# Designing a minibinder against a Nitrososphaerota dITP/XTP pyrophosphatase

A helical tyrosine, touched by two binder helices at once, marks this site on the dITP/XTP pyrophosphatase from Nitrososphaerota. All structures and binding outcomes here are computed predictions, not experimental measurements.

Target sequence: MRRSSEVVFATTNANKYAEARGILAGFGIRARRLRRTLAEPQSTSLQVIAAAKARLAFSICRRPVVAEDAGLFVESLGGFPGPYSSYIASTIGNAGILRLVGRDRSARFVSVAAYCDGRTPRTFTGVVRGSISRREAGGGWGFDPIFRADGAGPYSDAGAKARSSHRVLALGRFARWYLRNL

Starting binder, 92 residues: SEEEEEEEERREDRKIVAKNPLEKAAFILKAFLKLIPDPKDRKIVKKDYKELKKLAKELEYGSPSAVKKALKESKKFMKSLFDILVRSRERR

Here is the predicted structure of the unmutated complex.
Amino acid sequence: MRRSSEVVFATTNANKYAEARGILAGFGIRARRLRRTLAEPQSTSLQVIAAAKARLAFSICRRPVVAEDAGLFVESLGGFPGPYSSYIASTIGNAGILRLVGRDRSARFVSVAAYCDGRTPRTFTGVVRGSISRREAGGGWGFDPIFRADGAGPYSDAGAKARSSHRVLALGRFARWYLRNL
Amino acid sequence: SEEEEEEEERREDRKIVAKNPLEKAAFILKAFLKLIPDPKDRKIVKKDYKELKKLAKELEYGSPSAVKKALKESKKFMKSLFDILVRSRERR
Repeated sequence: MRRSSEVVFATTNANKYAEARGILAGFGIRARRLRRTLAEPQSTSLQVIAAAKARLAFSICRRPVVAEDAGLFVESLGGFPGPYSSYIASTIGNAGILRLVGRDRSARFVSVAAYCDGRTPRTFTGVVRGSISRREAGGGWGFDPIFRADGAGPYSDAGAKARSSHRVLALGRFARWYLRNL
Repeated sequence: SEEEEEEEERREDRKIVAKNPLEKAAFILKAFLKLIPDPKDRKIVKKDYKELKKLAKELEYGSPSAVKKALKESKKFMKSLFDILVRSRERR
């Protein structure tokens, strides 16, 4: 039954959707987009936020849905911006992060995908360790110009990001689980 | 009526668009307040936090102007906070 090879992906972020669609297509899963701004609970947990977004998205479209929440966690800043990453990128930007980061430049990019089909949402986490570069360089979106993944290179290199990003890891875990539980 | 239901949906959507960034800005200002050593700078951040709370009340009406104001002011206050934080690091 080909109905189960399609999911709704709930996002208003075109870059996130393009990445998610490509990743899921590699597993034979077709993504449809739900473009609705979703209320987010105040939380420091990407898992809590992603799960809440998936539950709300399901209540809107009444179809199996995936929502995602992601962030850059800078270790010397106590994990800031973390769950506030999208907002910080749109306000103080990469330049702001570069001015705040200290000698320890270690960071993590984390994605949490949450699936909801009417039951309690299930979450899948992807973590990429790396570091904050000393200056902005290259292209990409969000914090891509300042994040270098350990062993895989800068996120500003679209090929490197596409092979091994935090979103690749999270959605890959979702996809493998989803296909086994058809 | 169908027209009334559609307008209410548009109003609710407008509230959510502004509520998410407004709540994030308020949380960040409050969280960073205790990390600001200079009392004068703390007073600035406290004032900005109070203004965000006022904007939240205006947002309850869901007007396009309230949304625009909330988004603009939240960005301004966030920039002010981070200028203060950078300044505090540079003085040490």

That tyrosine is the target's Tyr87. Binder helix 1 runs from the target's Arg36–Gln42 loop to its Tyr84, Tyr87 and Phe80, while helix 3 reaches from Tyr87 to Leu100. All mutations are in the binder. Each variant is built on and compared with the reference, the best design so far.

## K24R/K75P/V86I

What do K24R in helix 1 and K75P/V86I in helix 3 do?

Prediction: Predicted affinity falls sharply. In the reference, Lys24 forms a salt bridge with target Glu40 and lies against Tyr84 and Tyr87, while binder Lys75 and Val86 touch target Thr91 and Arg99. The variant has no reliable pose. Proline may disrupt helix 3, though its effect is not isolated.

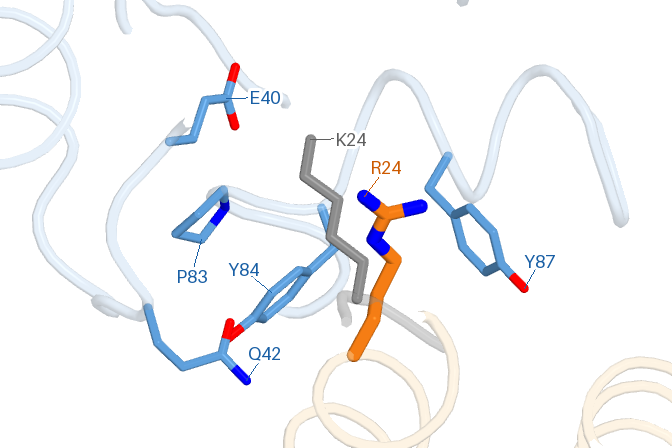
K24R near target Glu40, Tyr84 and Tyr87, with the old side chain gray, the new one orange and target residues blue. Dashes in these pictures mark polar contacts in a single prediction; the description keeps to bonds found in a majority of the models.

## K24Q/I28N

How does helix 1 respond to two amide side chains?

Prediction: The variant is predicted to bind much worse. Glutamine cannot form Lys24's salt bridge, and asparagine puts a polar group where Ile28 covers target Tyr84 and Tyr87. Either could explain why no dependable complex emerges.

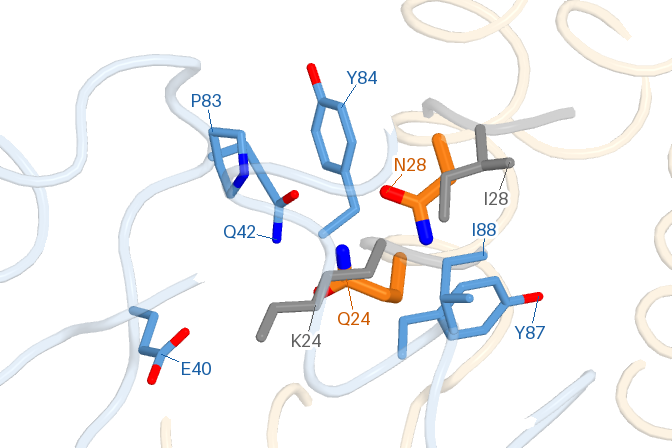
K24Q/I28N near target Glu40, Tyr84 and Tyr87.

## E23Y/K24R/L85Q

What if K24R comes with E23Y and, in helix 3, L85Q?

Prediction: Predicted affinity decreases greatly, leaving the pose uncertain. In the reference, Glu23 hydrogen-bonds to target Gln42 through its backbone, and Leu85 only grazes target Leu100. Arginine keeps the charge at position 24 but may fit poorly; it never appears alone.

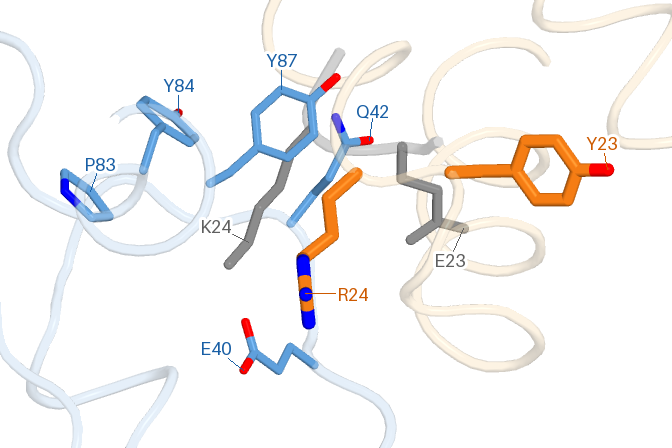
K24R/E23Y overlaid on the reference pose, near target Glu40, Gln42 and Tyr84.

## I16Q/L85R

What follows when Ile16 and Leu85 become polar?

Prediction: There is a large fall in predicted affinity. Ile16 rests against target Thr37, Leu38 and Ala39, where glutamine would supply less nonpolar surface. Leu85 has little target contact to lose, so it might instead support the binder's fold. The variant cannot be placed with confidence.

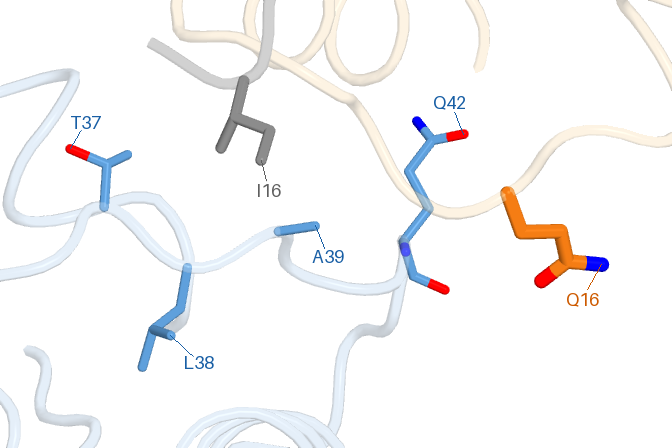
I16Q overlaid on the reference pose, near target Thr37, Leu38 and Ala39.

## N20Q/F82Y

What does slightly enlarging Asn20 and Phe82 do?

Prediction: Predicted affinity falls. Asn20 hydrogen-bonds to the target backbone at Leu38 and Glu40, a geometry that longer glutamine may miss. Tyrosine adds a hydroxyl where Phe82 meets nonpolar target Phe80, Ile88, Ile92 and Leu100. Without a trustworthy pose, both explanations remain tentative.

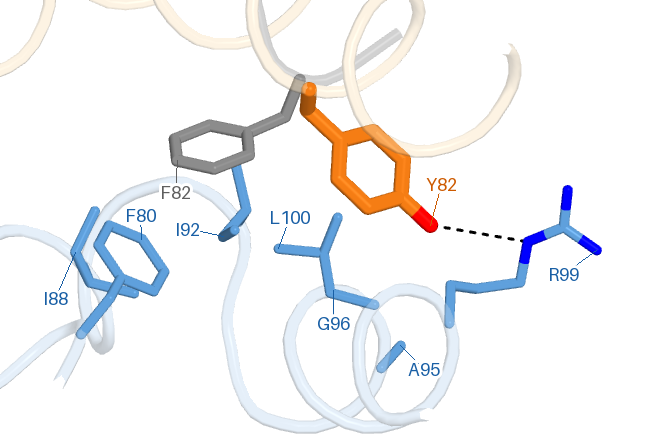
F82Y near target Phe80, Ile88, Ile92 and Leu100.

## P21K/F27L/M78R

How do two positive charges and a smaller residue at position 27 fare?

Prediction: This design is predicted to bind far worse. In the reference, Pro21 touches target Tyr87, Phe27 touches Tyr84, and Met78 spans Tyr87 and Thr91. Long, charged side chains may be hard to accommodate around Tyr87, but the variant's placement is too uncertain to tell.

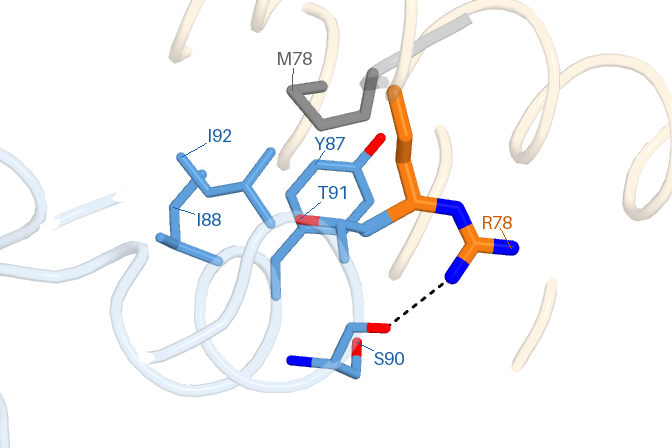
M78R near target Tyr87, Ile88 and Thr91.

## I16V/R89K

What comes of conservative swaps at positions 16 and 89?

Prediction: Predicted affinity rises, and this variant becomes the reference. Val16 keeps isoleucine's contacts with target Thr37, Leu38 and Ala39, suggesting that a smaller nonpolar group suffices. Lys89 still touches target Leu100 but hydrogen-bonds to the backbone of Arg99 instead of Leu100. Binder Phe82 trades target Phe80 for Gly96. These small shifts do not clearly explain the gain.

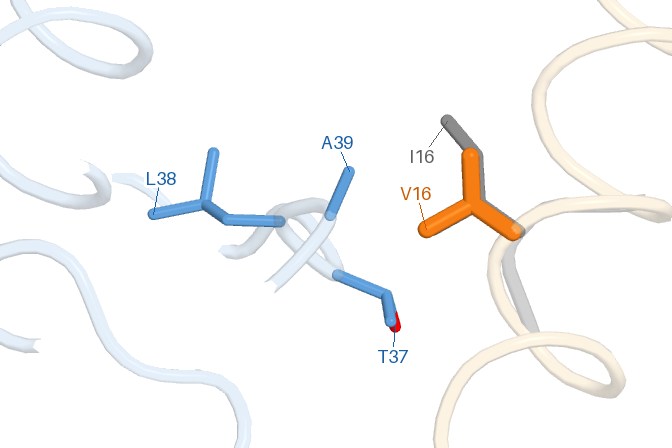
I16V beside target Thr37, Leu38 and Ala39.

## N20K/P21M/I28V

What happens when positions 20 and 21 lengthen and position 28 shortens?

Prediction: Predicted affinity falls steeply. Lys20 gains a salt bridge with target Glu40 and keeps the backbone hydrogen bond to Leu38, but loses the one to Glu40. Met21 still touches target Tyr87, whereas Val28 no longer reaches it. Binder Asp13 loses its salt bridge to target Arg36, and Val16 leaves target Leu38. The new charge pair apparently cannot offset these losses.

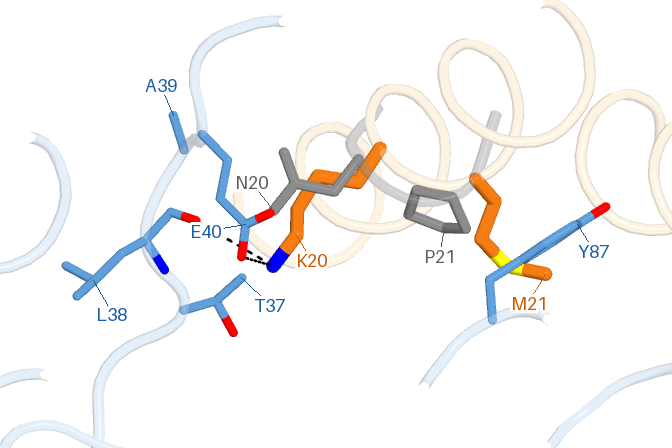
N20K/P21M near target Leu38, Glu40 and Tyr87.

## F32I/K89S

What is the effect of trimming Phe32 and Lys89?

Prediction: Much weaker binding is predicted, with no convincing pose. Isoleucine removes the aromatic ring that meets target Phe80. Serine is probably too short to reproduce Lys89's hydrogen bond to the target's Arg99 backbone.

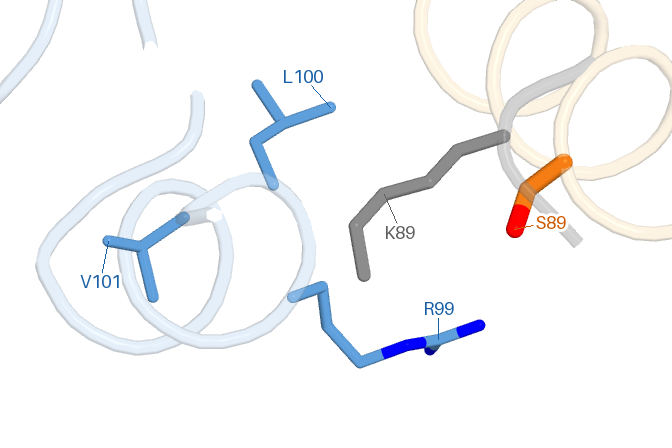
K89S overlaid on the reference pose, near target Arg99, Leu100 and Val101.

## P21A/F27A/K79F

How do two alanines in helix 1 and a phenylalanine in helix 3 fare?

Prediction: Predicted affinity increases greatly, making this the new reference. Ala21 and Ala27 retain contact with target Tyr87 and Tyr84, respectively. Where Lys79 only brushed target Thr91, Phe79 lies against both Thr91 and Ile92. Binder Asp13 exchanges its salt bridge with target Arg36 for hydrogen bonds to Thr37. Added nonpolar contact and a more regular helix without proline could both help, but neither is isolated.

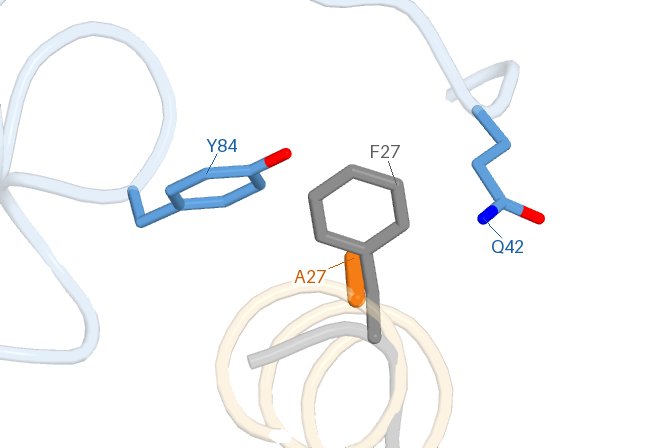
F27A near target Gln42 and Tyr84.

## V17T/F32I

What if F32I is paired with threonine at position 17?

Prediction: The pair is predicted to bind much worse. Thr17 keeps little of valine's contact with target Thr37, and Ile32 has no stable contact to replace the one with target Phe80. Binder Leu85 gains contact with target Leu100, while Met78 loses target Ile88. A second decline involving F32I suggests that the ring matters.

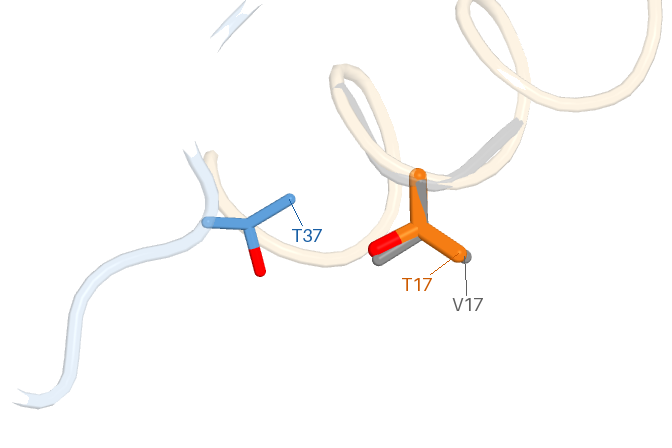
V17T beside target Thr37.

## D13E/A21V/F79W

What do larger side chains do at positions 13, 21 and 79?

Prediction: Predicted affinity decreases. Glu13 touches target Thr37 but loses aspartate's hydrogen bonds to it. Val21 and Trp79 keep their predecessors' partners, yet binder Lys24 loses contact with target Tyr87, and Ser74 loses a hydrogen bond to it. The added bulk may disturb the fit around that ring.

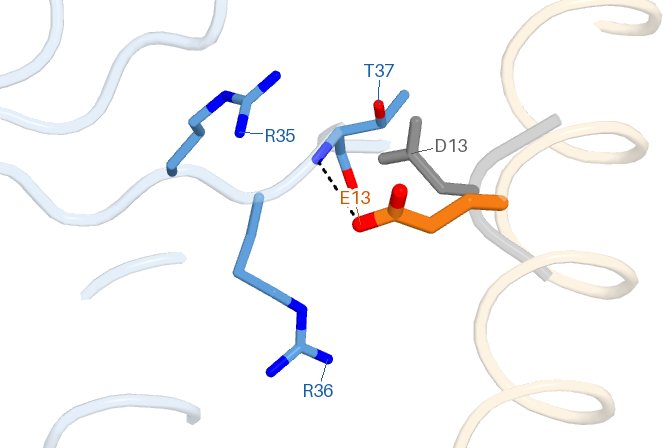
D13E near target Arg35, Arg36 and Thr37.

## D13Q/K24D/F32I

What results from neutralizing position 13 and reversing the charge at 24, alongside F32I?

Prediction: This variant is predicted to bind worse. Gln13 preserves the hydrogen bonds to target Thr37 and also touches Arg36, while Ile32 reaches target Phe80 this time. Asp24 still meets both target tyrosines but puts a negative charge near Glu40. Repulsion probably costs something, although the pose survives without this salt bridge.

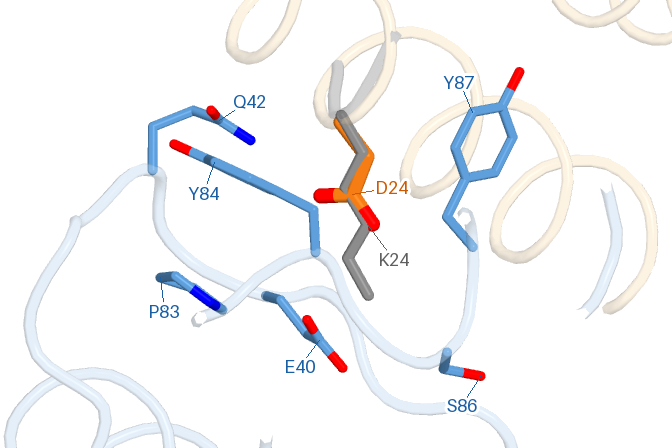
K24D near target Glu40, Tyr84 and Tyr87.

## K75L/L85K

What happens when a lysine and a leucine trade places in helix 3?

Prediction: Predicted affinity falls a long way. Lys75 touches target Thr91 in the reference, and Leu85 lies at the edge of Leu100, but the variant has no credible pose. All three polar replacements of Leu85 accompany large declines, hinting at a role its sparse contacts do not explain.

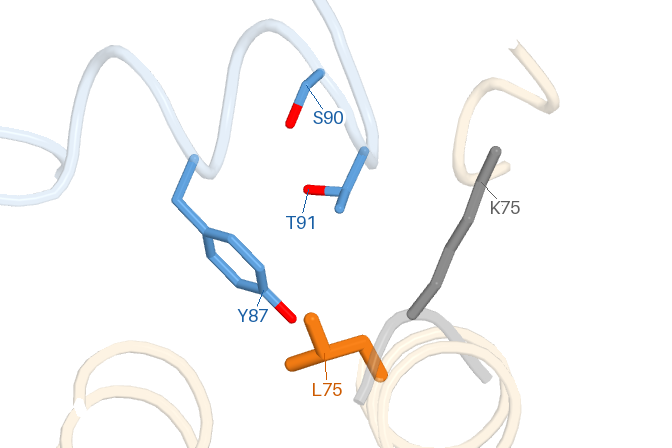
K75L overlaid on the reference pose, near target Tyr87, Ser90 and Thr91.

## V17E/F82T

How do glutamate at position 17 and threonine at 82 fare?

Prediction: Predicted affinity rises, and the variant becomes the reference. Glu17 only skims target Thr37. Phe82 touched target Ile92, Gly96, Arg99 and Leu100, whereas Thr82 keeps just Leu100. Binder Glu9 now meets target Arg36, and Asp13 regains its salt bridge there while losing one hydrogen bond to Thr37. The mutated residues' own contacts shrink, so they do not explain the gain; closer engagement of Arg36 may contribute.

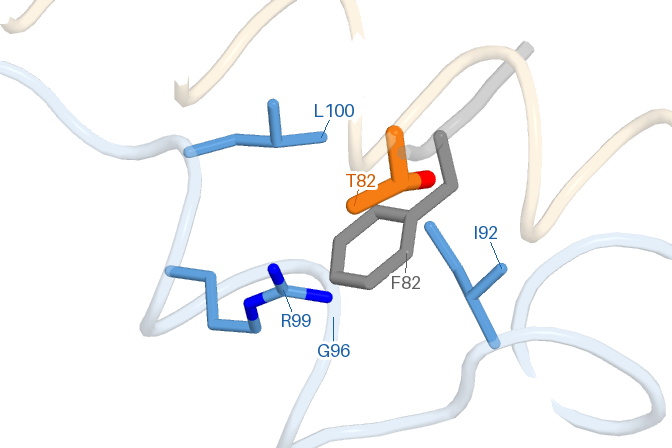
F82T near target Ile92, Gly96, Arg99 and Leu100.

## What the target wants from a binder

The best design carries I16V/V17E/P21A/F27A/K79F/F82T/R89K. It has a confidently modelled interface and is predicted to bind far better than the starting binder.

Final sequence: SEEEEEEEERREDRKVEAKNALEKAAAILKAFLKLIPDPKDRKIVKKDYKELKKLAKELEYGSPSAVKKALKESKKFMFSLTDILVRSKERR

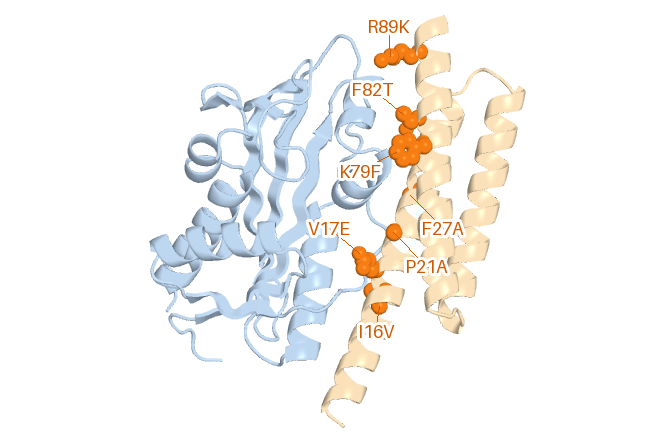
The final complex, with the target pale blue, the binder pale orange and side chains that differ from the start as orange spheres.

Because mutations come in groups, preferences at single positions are inferences. At the target's Arg36–Glu40 loop, the predictions favor acidic binder residues at 9 and 13 facing Arg36, a compact nonpolar Val16, Asn20 for backbone hydrogen bonds, and Lys24 opposite Glu40.

Around target Phe80, Tyr84 and Tyr87, they favor close, mostly nonpolar contact: alanines at 21 and 27, Ile28, aromatic Phe32 and Met78, with Ser74 hydrogen-bonding to Tyr87. Further along helix 3, they favor Lys75 and Phe79 over target Thr91 and Ile92, Leu85 beside target Leu100, and Lys89 reaching the nearby backbone. Position 82 does not need a ring.

The predictions argue against bulky residues at 21, negative charge at 24, smaller side chains at 28 or 32, polar residues at 85, and proline within helix 3.